A lone tyrosine stands out among the acidic and aliphatic side chains of the site studied here. It belongs to our target, a DUF4174 domain-containing protein from Paracoccaceae, and the binder is a nanobody.

Target sequence: MLRATLIALIAATALPATAQEVLDEYLWQARPIVLFANSPNDPRLVQQLDMLTQAERDLEERDVVIIVDTDDESDLRTEFRPQDFQFLLIGKDGQVQYRRPDPVPVRELVRVIDRMPLRRQEMGRN

Starting nanobody: QVQLVESGGGLVQAEGSLRLSCLVSGDTLSLQPVGWYRQAPGKQREFVARIISERIINYADSVRGRFTISKDNSKKTLYLQMGSLQPEDTAVYYCRLKNAGDYWGQGTQVTVSS

Numbering runs sequentially along each chain and follows no antibody scheme. Every structure here is computed, and every binding outcome is inferred from those structures, with nothing measured.

At the start, the binder's CDR1 loop lies against the target's Glu56, Leu59, Glu60, Val65 and Ile66. CDR2 reaches that tyrosine, Tyr26, and nearby acidic residues. Each round mutates the best design so far, called the current lead.

## Round 1: binder positions 30, 33 and 58

From what the model says, combining p.Ser30Ala, p.Pro33Tyr and p.Asn58Tyr likely diminishes binding greatly. In the lead, Ser30 hydrogen-bonds to target Glu56, Pro33 rests on target Val65, and Asn58 hydrogen-bonds to target Gln29. The variant has no reliable pose. Losing a hydroxyl or adding bulky rings could be responsible, but we cannot separate the causes.

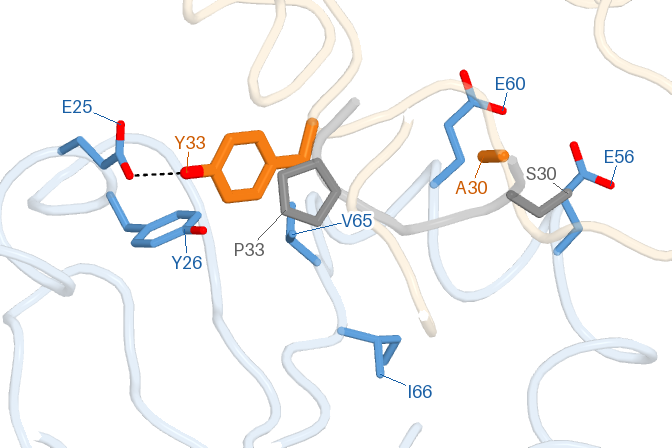
Binder mutations p.Pro33Tyr and p.Ser30Ala near target Tyr26, Glu56 and Val65, with old side chains gray, new ones orange and target residues blue. In every panel, a dashed line is a polar contact in that particular model; only those that persist from model to model count as bonds in the text.

## Round 2: binder position 98

Next comes p.Lys98Asn, whose predicted binding is on par with that of the current lead. Lys98 in CDR3 has no stable partner, whereas asparagine hydrogen-bonds to target Glu25. The pose also shifts, bringing binder Glu54 close to target Glu60, and repulsion between these acids may offset the gain. The starting design remains the lead.

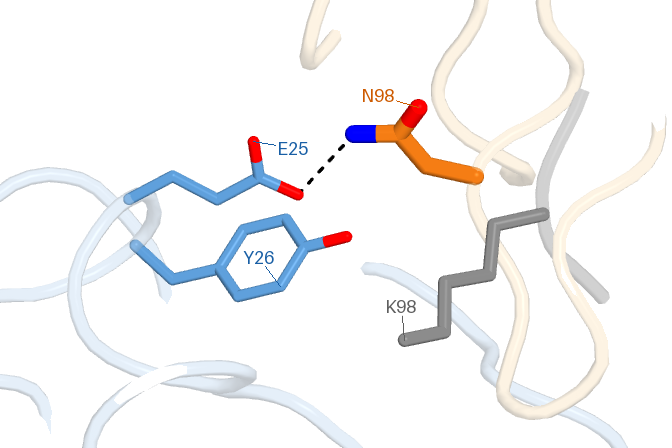
Binder p.Lys98Asn near target Glu25 and Tyr26, with the old binder overlaid on the new pose.

## Round 3: binder positions 31 and 53

With p.Leu31Gln and p.Ser53Lys, predicted binding goes down sharply. Leu31 normally nestles among target Glu56, Leu59, Glu60 and Ile66, while Ser53 lies against Glu60. No dependable pose emerges for the variant. A polar amide may suit the leucine's partly hydrophobic niche poorly, though the lysine could also contribute.

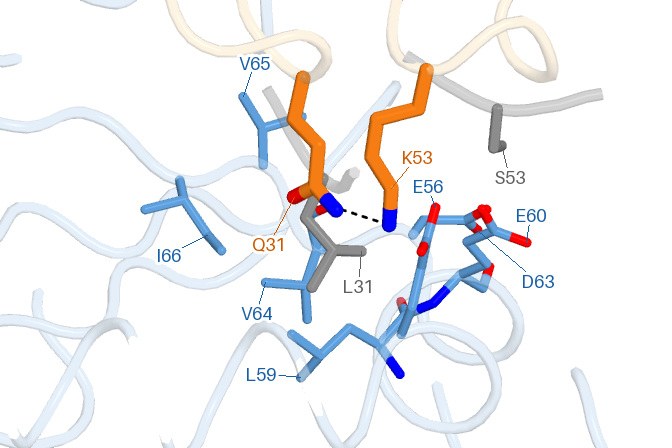
Binder p.Leu31Gln and p.Ser53Lys near target Glu56, Leu59, Glu60 and Ile66.

## Round 4: binder position 55

Think of p.Arg55Ala as a predicted downgrade to binding. Arg55 in CDR2 forms a salt bridge with Asp63 in a target loop. Alanine, short and uncharged, only grazes that residue, so the lost charge pairing is the likely cost.

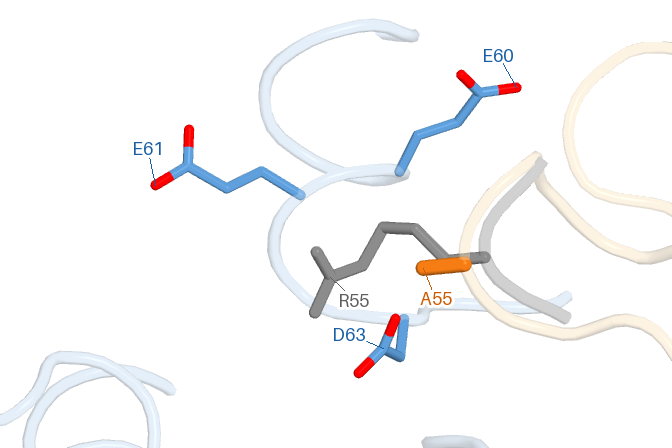
Binder p.Arg55Ala near target Glu60, Glu61 and Asp63.

## Round 5: binder position 50

Under p.Arg50Leu, interaction with the target is expected to be disfavoured. Arginine's salt bridge to target Glu25 gives way to a leucine that scarcely reaches Glu25 or Tyr26. Binder Asn58 also loses its hydrogen bond to target Gln29. A hydrocarbon seems a poor substitute opposite this carboxylate.

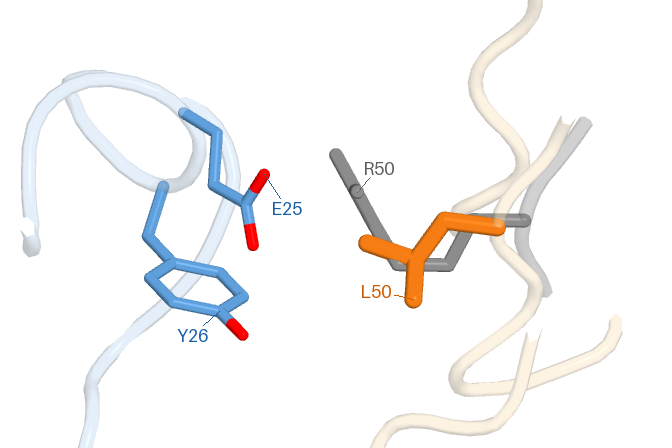
Binder p.Arg50Leu near target Glu25 and Tyr26.

## Round 6: binder position 31

The binder bearing p.Leu31Asn is predicted to stick far worse than the current lead. Leu31 supplies both side-chain packing and a backbone hydrogen bond to the target strand at Ile66. With asparagine, the model cannot place the binder confidently. Since the two residues are similar in size, we infer that hydrophobic character matters here.

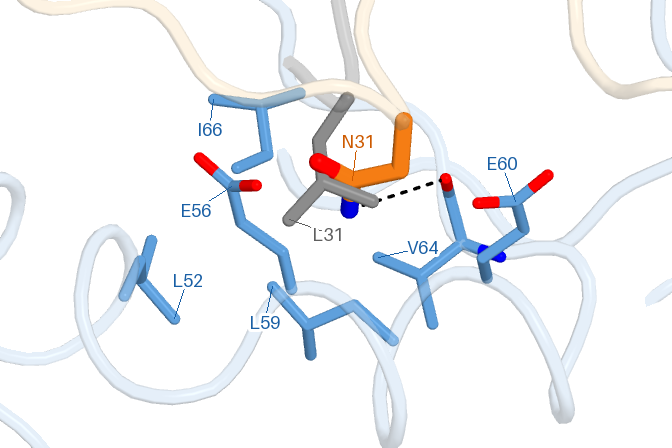
Binder p.Leu31Asn near target Glu56, Leu59, Glu60 and Ile66.

## Round 7: binder positions 32 and 52

The model says that p.Gln32Lys with p.Ile52Ala likely enhances binding. Gln32 only brushes target Ile66, and lysine brushes both Ile66 and Leu49. Shrinking Ile52 gives up target Tyr26 but keeps Val65, which binder Ile56 now also contacts. Binder Asn58 lets go of target Gln29. These contacts do not clearly explain the gain. Both mutations enter the lead.

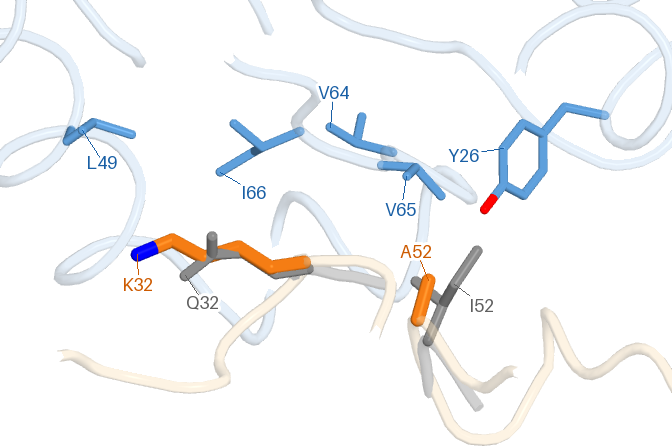
Binder p.Ile52Ala and p.Gln32Lys near target Tyr26, Leu49, Val65 and Ile66.

## Round 8: binder positions 33, 58 and 98

Here we assess p.Pro33Leu, p.Asn58Glu and p.Lys98Asn together, and predicted binding is stronger than the current lead's. Position 33 trades target Val65 for packing on Glu25 and Tyr26. Position 58 moves from target Glu25 to a hydrogen bond with Gln29, and Asn98 hydrogen-bonds to Glu25, where lysine merely skimmed Val68.

In the shifted pose, binder Arg96 also forms a salt bridge with target Glu25, and binder Lys32 settles on target Ile66. Surrounding Glu25 with complementary groups plausibly helps, though this round credits no single mutation. All three are carried forward.

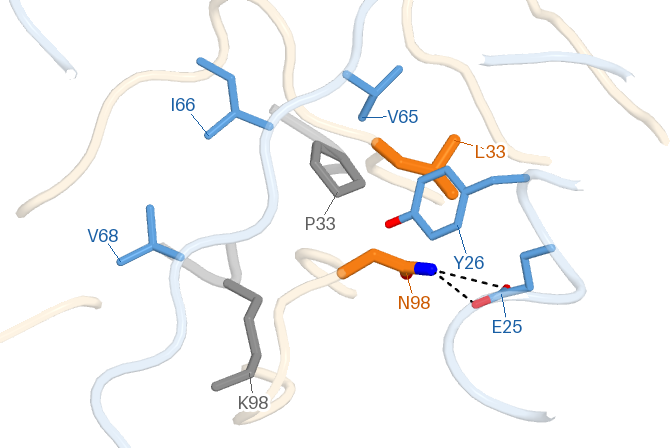
Binder p.Pro33Leu and p.Lys98Asn near target Glu25, Tyr26, Val65 and Val68.

## Round 9: binder position 99

On p.Asn99Phe, note that predicted binding goes down steeply. Asn99 in CDR3 packs against target Val68 and hydrogen-bonds to its backbone. Phenylalanine instead meets target Val22, Tyr26 and Ile67, and the pose shifts, costing binder Ser53 and Glu58 their contacts. New hydrophobic packing apparently cannot replace a well-placed polar link to the strand.

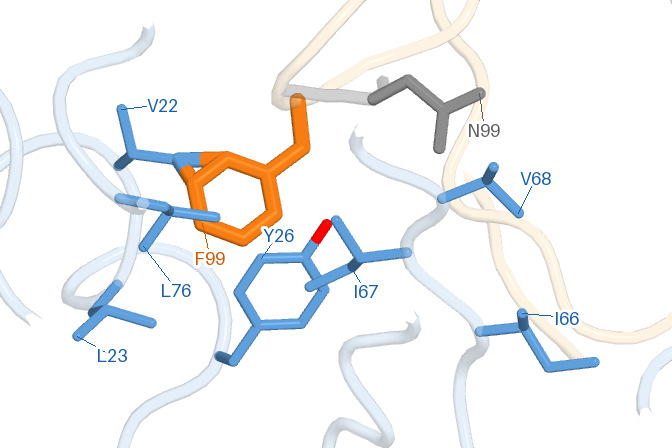
Binder p.Asn99Phe near target Val22, Tyr26, Ile67 and Val68.

## Round 10: binder position 101

Count p.Gly101Arg as a predicted upgrade to binding. Glycine has no persistent target contact, and arginine only just reaches target Asp71. Attraction to this acidic surface may help, but so faint a contact leaves the explanation uncertain. Arg101 joins the lead.

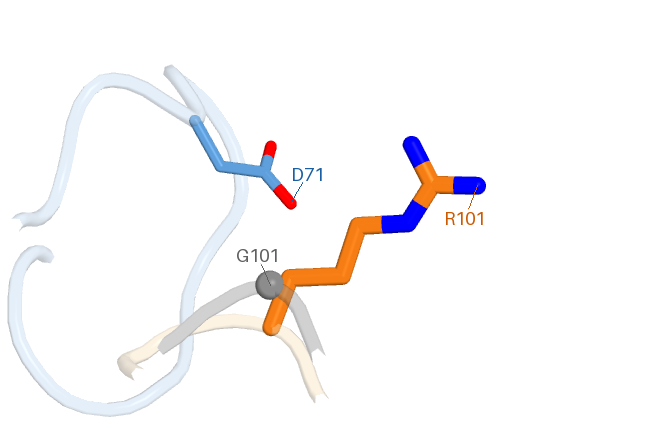
Binder p.Gly101Arg near target Asp71.

## Round 11: binder positions 30 and 33

Under p.Ser30Ala with p.Leu33Ser, the modelled interaction is disfavoured. Alanine rests on target Thr53 in place of serine's hydrogen bond to Glu56. Ser33 retains contact with target Tyr26 and hydrogen-bonds to Glu25, while binder Asn98 adds a bond to Tyr26. These additions seem not to repay the lost Glu56 bond, the lost leucine bulk, or both.

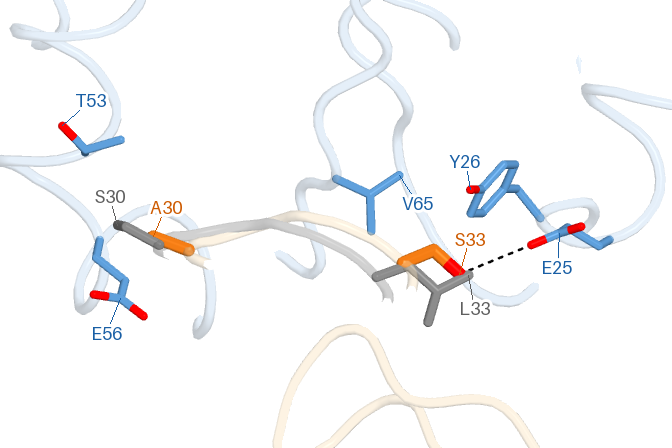
Binder p.Leu33Ser and p.Ser30Ala near target Glu25, Tyr26, Thr53 and Glu56.

## Round 12: binder position 58

The binder carrying p.Glu58Lys is expected to stick about as well as the current lead. By now Glu58 has only a marginal contact with target Gln29, and lysine finds no lasting partner. Tolerance of a charge reversal suggests a peripheral position. The lead keeps Glu58.

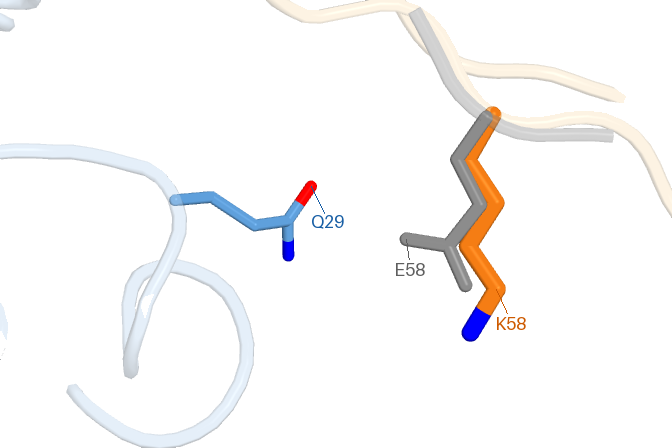
Binder p.Glu58Lys near target Gln29.

## Round 13: binder positions 31 and 100

By the model's account, p.Leu31Trp with p.Ala100Pro likely diminishes binding severely. Tryptophan keeps the backbone bond to target Ile66 but leaves Leu52, Glu56, Leu59 and Glu60 for Thr53 and Val65. Proline extends alanine's contact with target Asp69 to Ile67 and Val68.

Binder Arg101 gains a salt bridge to target Asp71, yet binder Lys32, Ser53 and Asn98 lose contacts. The indole may be too large for the leucine's niche, although proline's rigidity could share the blame.

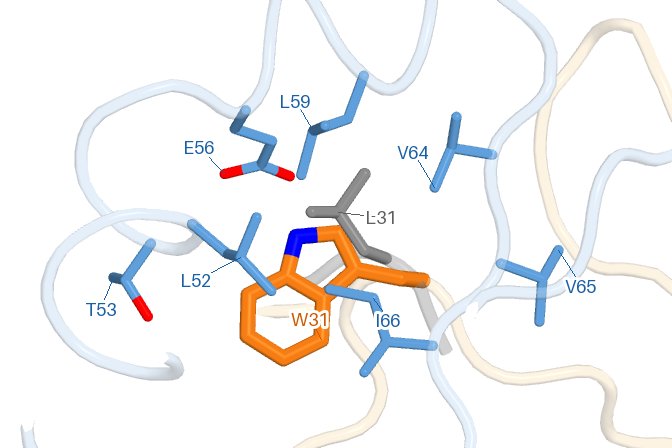
Binder p.Leu31Trp near target Leu52, Thr53, Leu59, Val65 and Ile66.

## Round 14: binder position 30

The variant assessed now is p.Ser30Asn, and its computed binding is much weaker than the current lead's. Serine hydrogen-bonds to target Glu56, while the asparagine variant yields no trustworthy pose. Asparagine can also donate hydrogen bonds, so serine's small size or geometry probably matters.

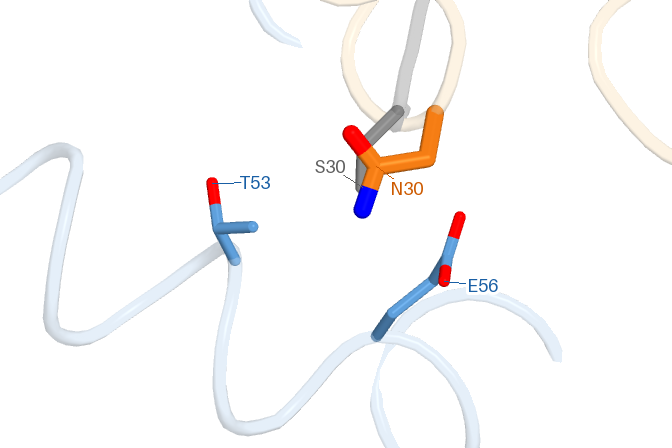
Binder p.Ser30Asn near target Thr53 and Glu56, with the variant overlaid on the earlier design's pose.

## Round 15: binder position 33

With the reversion p.Leu33Pro, predicted binding goes down. Proline keeps target Tyr26 but exchanges Glu25 for Val65. Elsewhere, binder Arg96 loses its salt bridge to target Glu25, binder Asn99 loses its bond to the target Val68 backbone, and binder Glu54 approaches the like-charged target Glu60. This single change supports leucine's value, perhaps through positioning CDR3.

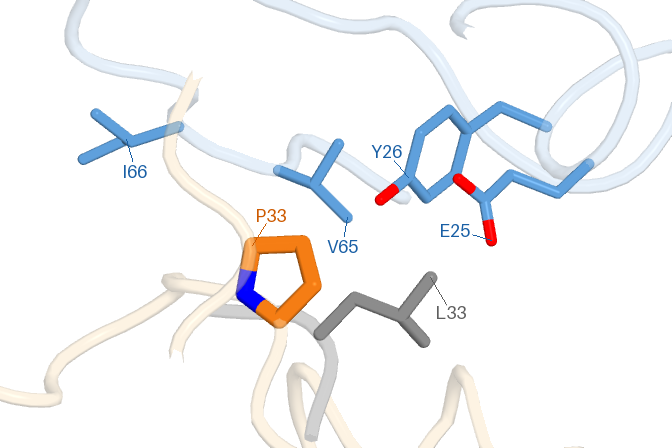
Binder p.Leu33Pro near target Glu25, Tyr26 and Val65.

## Round 16: binder positions 30, 50 and 52

Think of p.Ser30Gly, p.Arg50Lys and p.Ala52Thr together as a large predicted downgrade. The binder adopts a different pose. Glycine lacks serine's bond to target Glu56 and just skims Glu60. Lysine preserves the salt bridge to target Glu25 without arginine's packing, and threonine hydrogen-bonds to target Gln29, whereas alanine lay loosely by Glu60 and Val65. Keeping a charge pair does not guarantee keeping the pose.

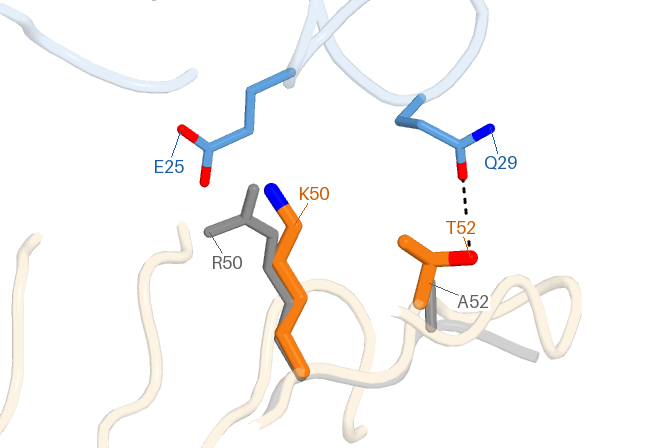
Binder p.Arg50Lys and p.Ala52Thr near target Glu25 and Gln29, with the old binder overlaid on the new pose.

## Round 17: binder positions 33, 58 and 101

Under p.Leu33Pro, p.Glu58Asn and p.Arg101Val, interaction is predicted to be disfavoured. Proline retains only target Tyr26, and binder Arg96 and Asn98 both release target Glu25. Asn58 regains a hydrogen bond to target Gln29, while Val101 packs on target Asp69 instead of reaching toward Asp71. The result agrees with rounds 10 and 15, which favor arginine at 101 and leucine at 33.

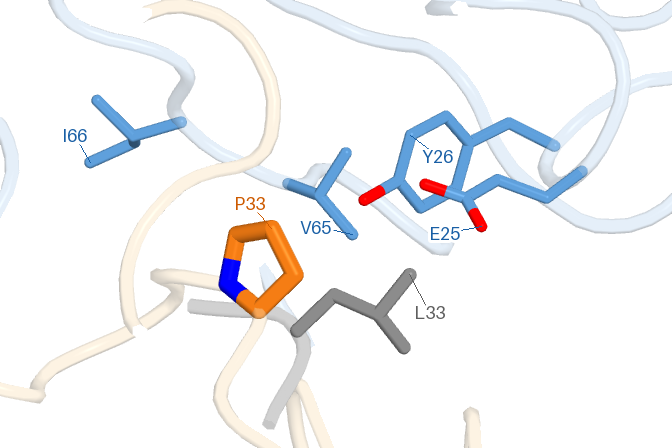
Binder p.Leu33Pro near target Glu25, Tyr26, Val65 and Ile66.

## Round 18: binder position 30

The binder with p.Ser30Tyr sticks worse than the current lead in the model. The ring lies against target Thr53 and Glu56, but serine's hydrogen bond is gone, and binder Leu31 loses target Leu52. Tyrosine has a hydroxyl too, yet probably holds it too far out to do the same job.

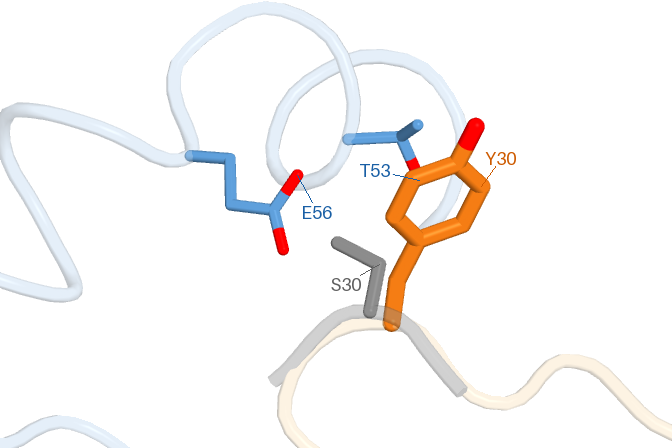
Binder p.Ser30Tyr near target Thr53 and Glu56.

## What this target wants

The best design is the lead from round 10, carrying p.Gln32Lys, p.Pro33Leu, p.Ile52Ala, p.Asn58Glu, p.Lys98Asn and p.Gly101Arg. Its interface is modelled with confidence, and it is predicted to bind far better than the starting nanobody.

Final nanobody: QVQLVESGGGLVQAEGSLRLSCLVSGDTLSLKLVGWYRQAPGKQREFVARIASERIIEYADSVRGRFTISKDNSKKTLYLQMGSLQPEDTAVYYCRLNNARDYWGQGTQVTVSS

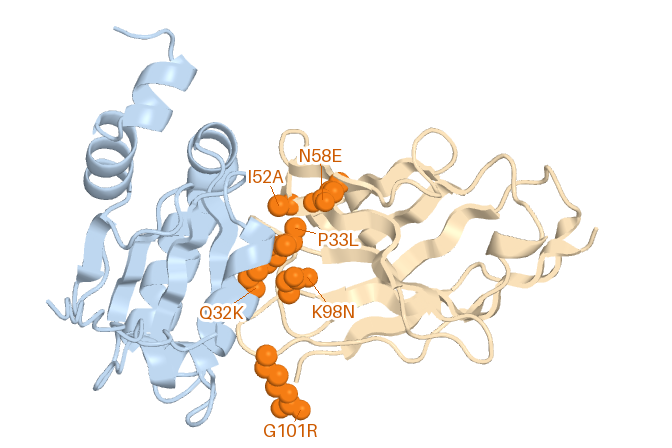
The whole final complex, with the target pale blue, the binder pale orange and side chains that differ from the start as orange spheres.

In CDR1, the predictions favor a small hydroxyl at binder position 30 for target Glu56. They favor leucine at 31, packed between the target's helix and strand with its backbone bonded to Ile66, and leucine at 33 against target Glu25 and Tyr26.

They also favor positive and polar partners for the target's acids: binder Arg50, Arg96 and Asn98 around Glu25, and binder Arg55 opposite Asp63. Binder Asn99 suits the target backbone at Val68. Arginine is preferred at binder position 101 for less certain reasons, while position 58 accepts either charge.

The predictions argue against replacing binder Ser30, making position 31 polar, returning proline to 33, removing the arginines at 50 or 55, or putting phenylalanine at 99. More tentatively, they also discourage a large ring at 31.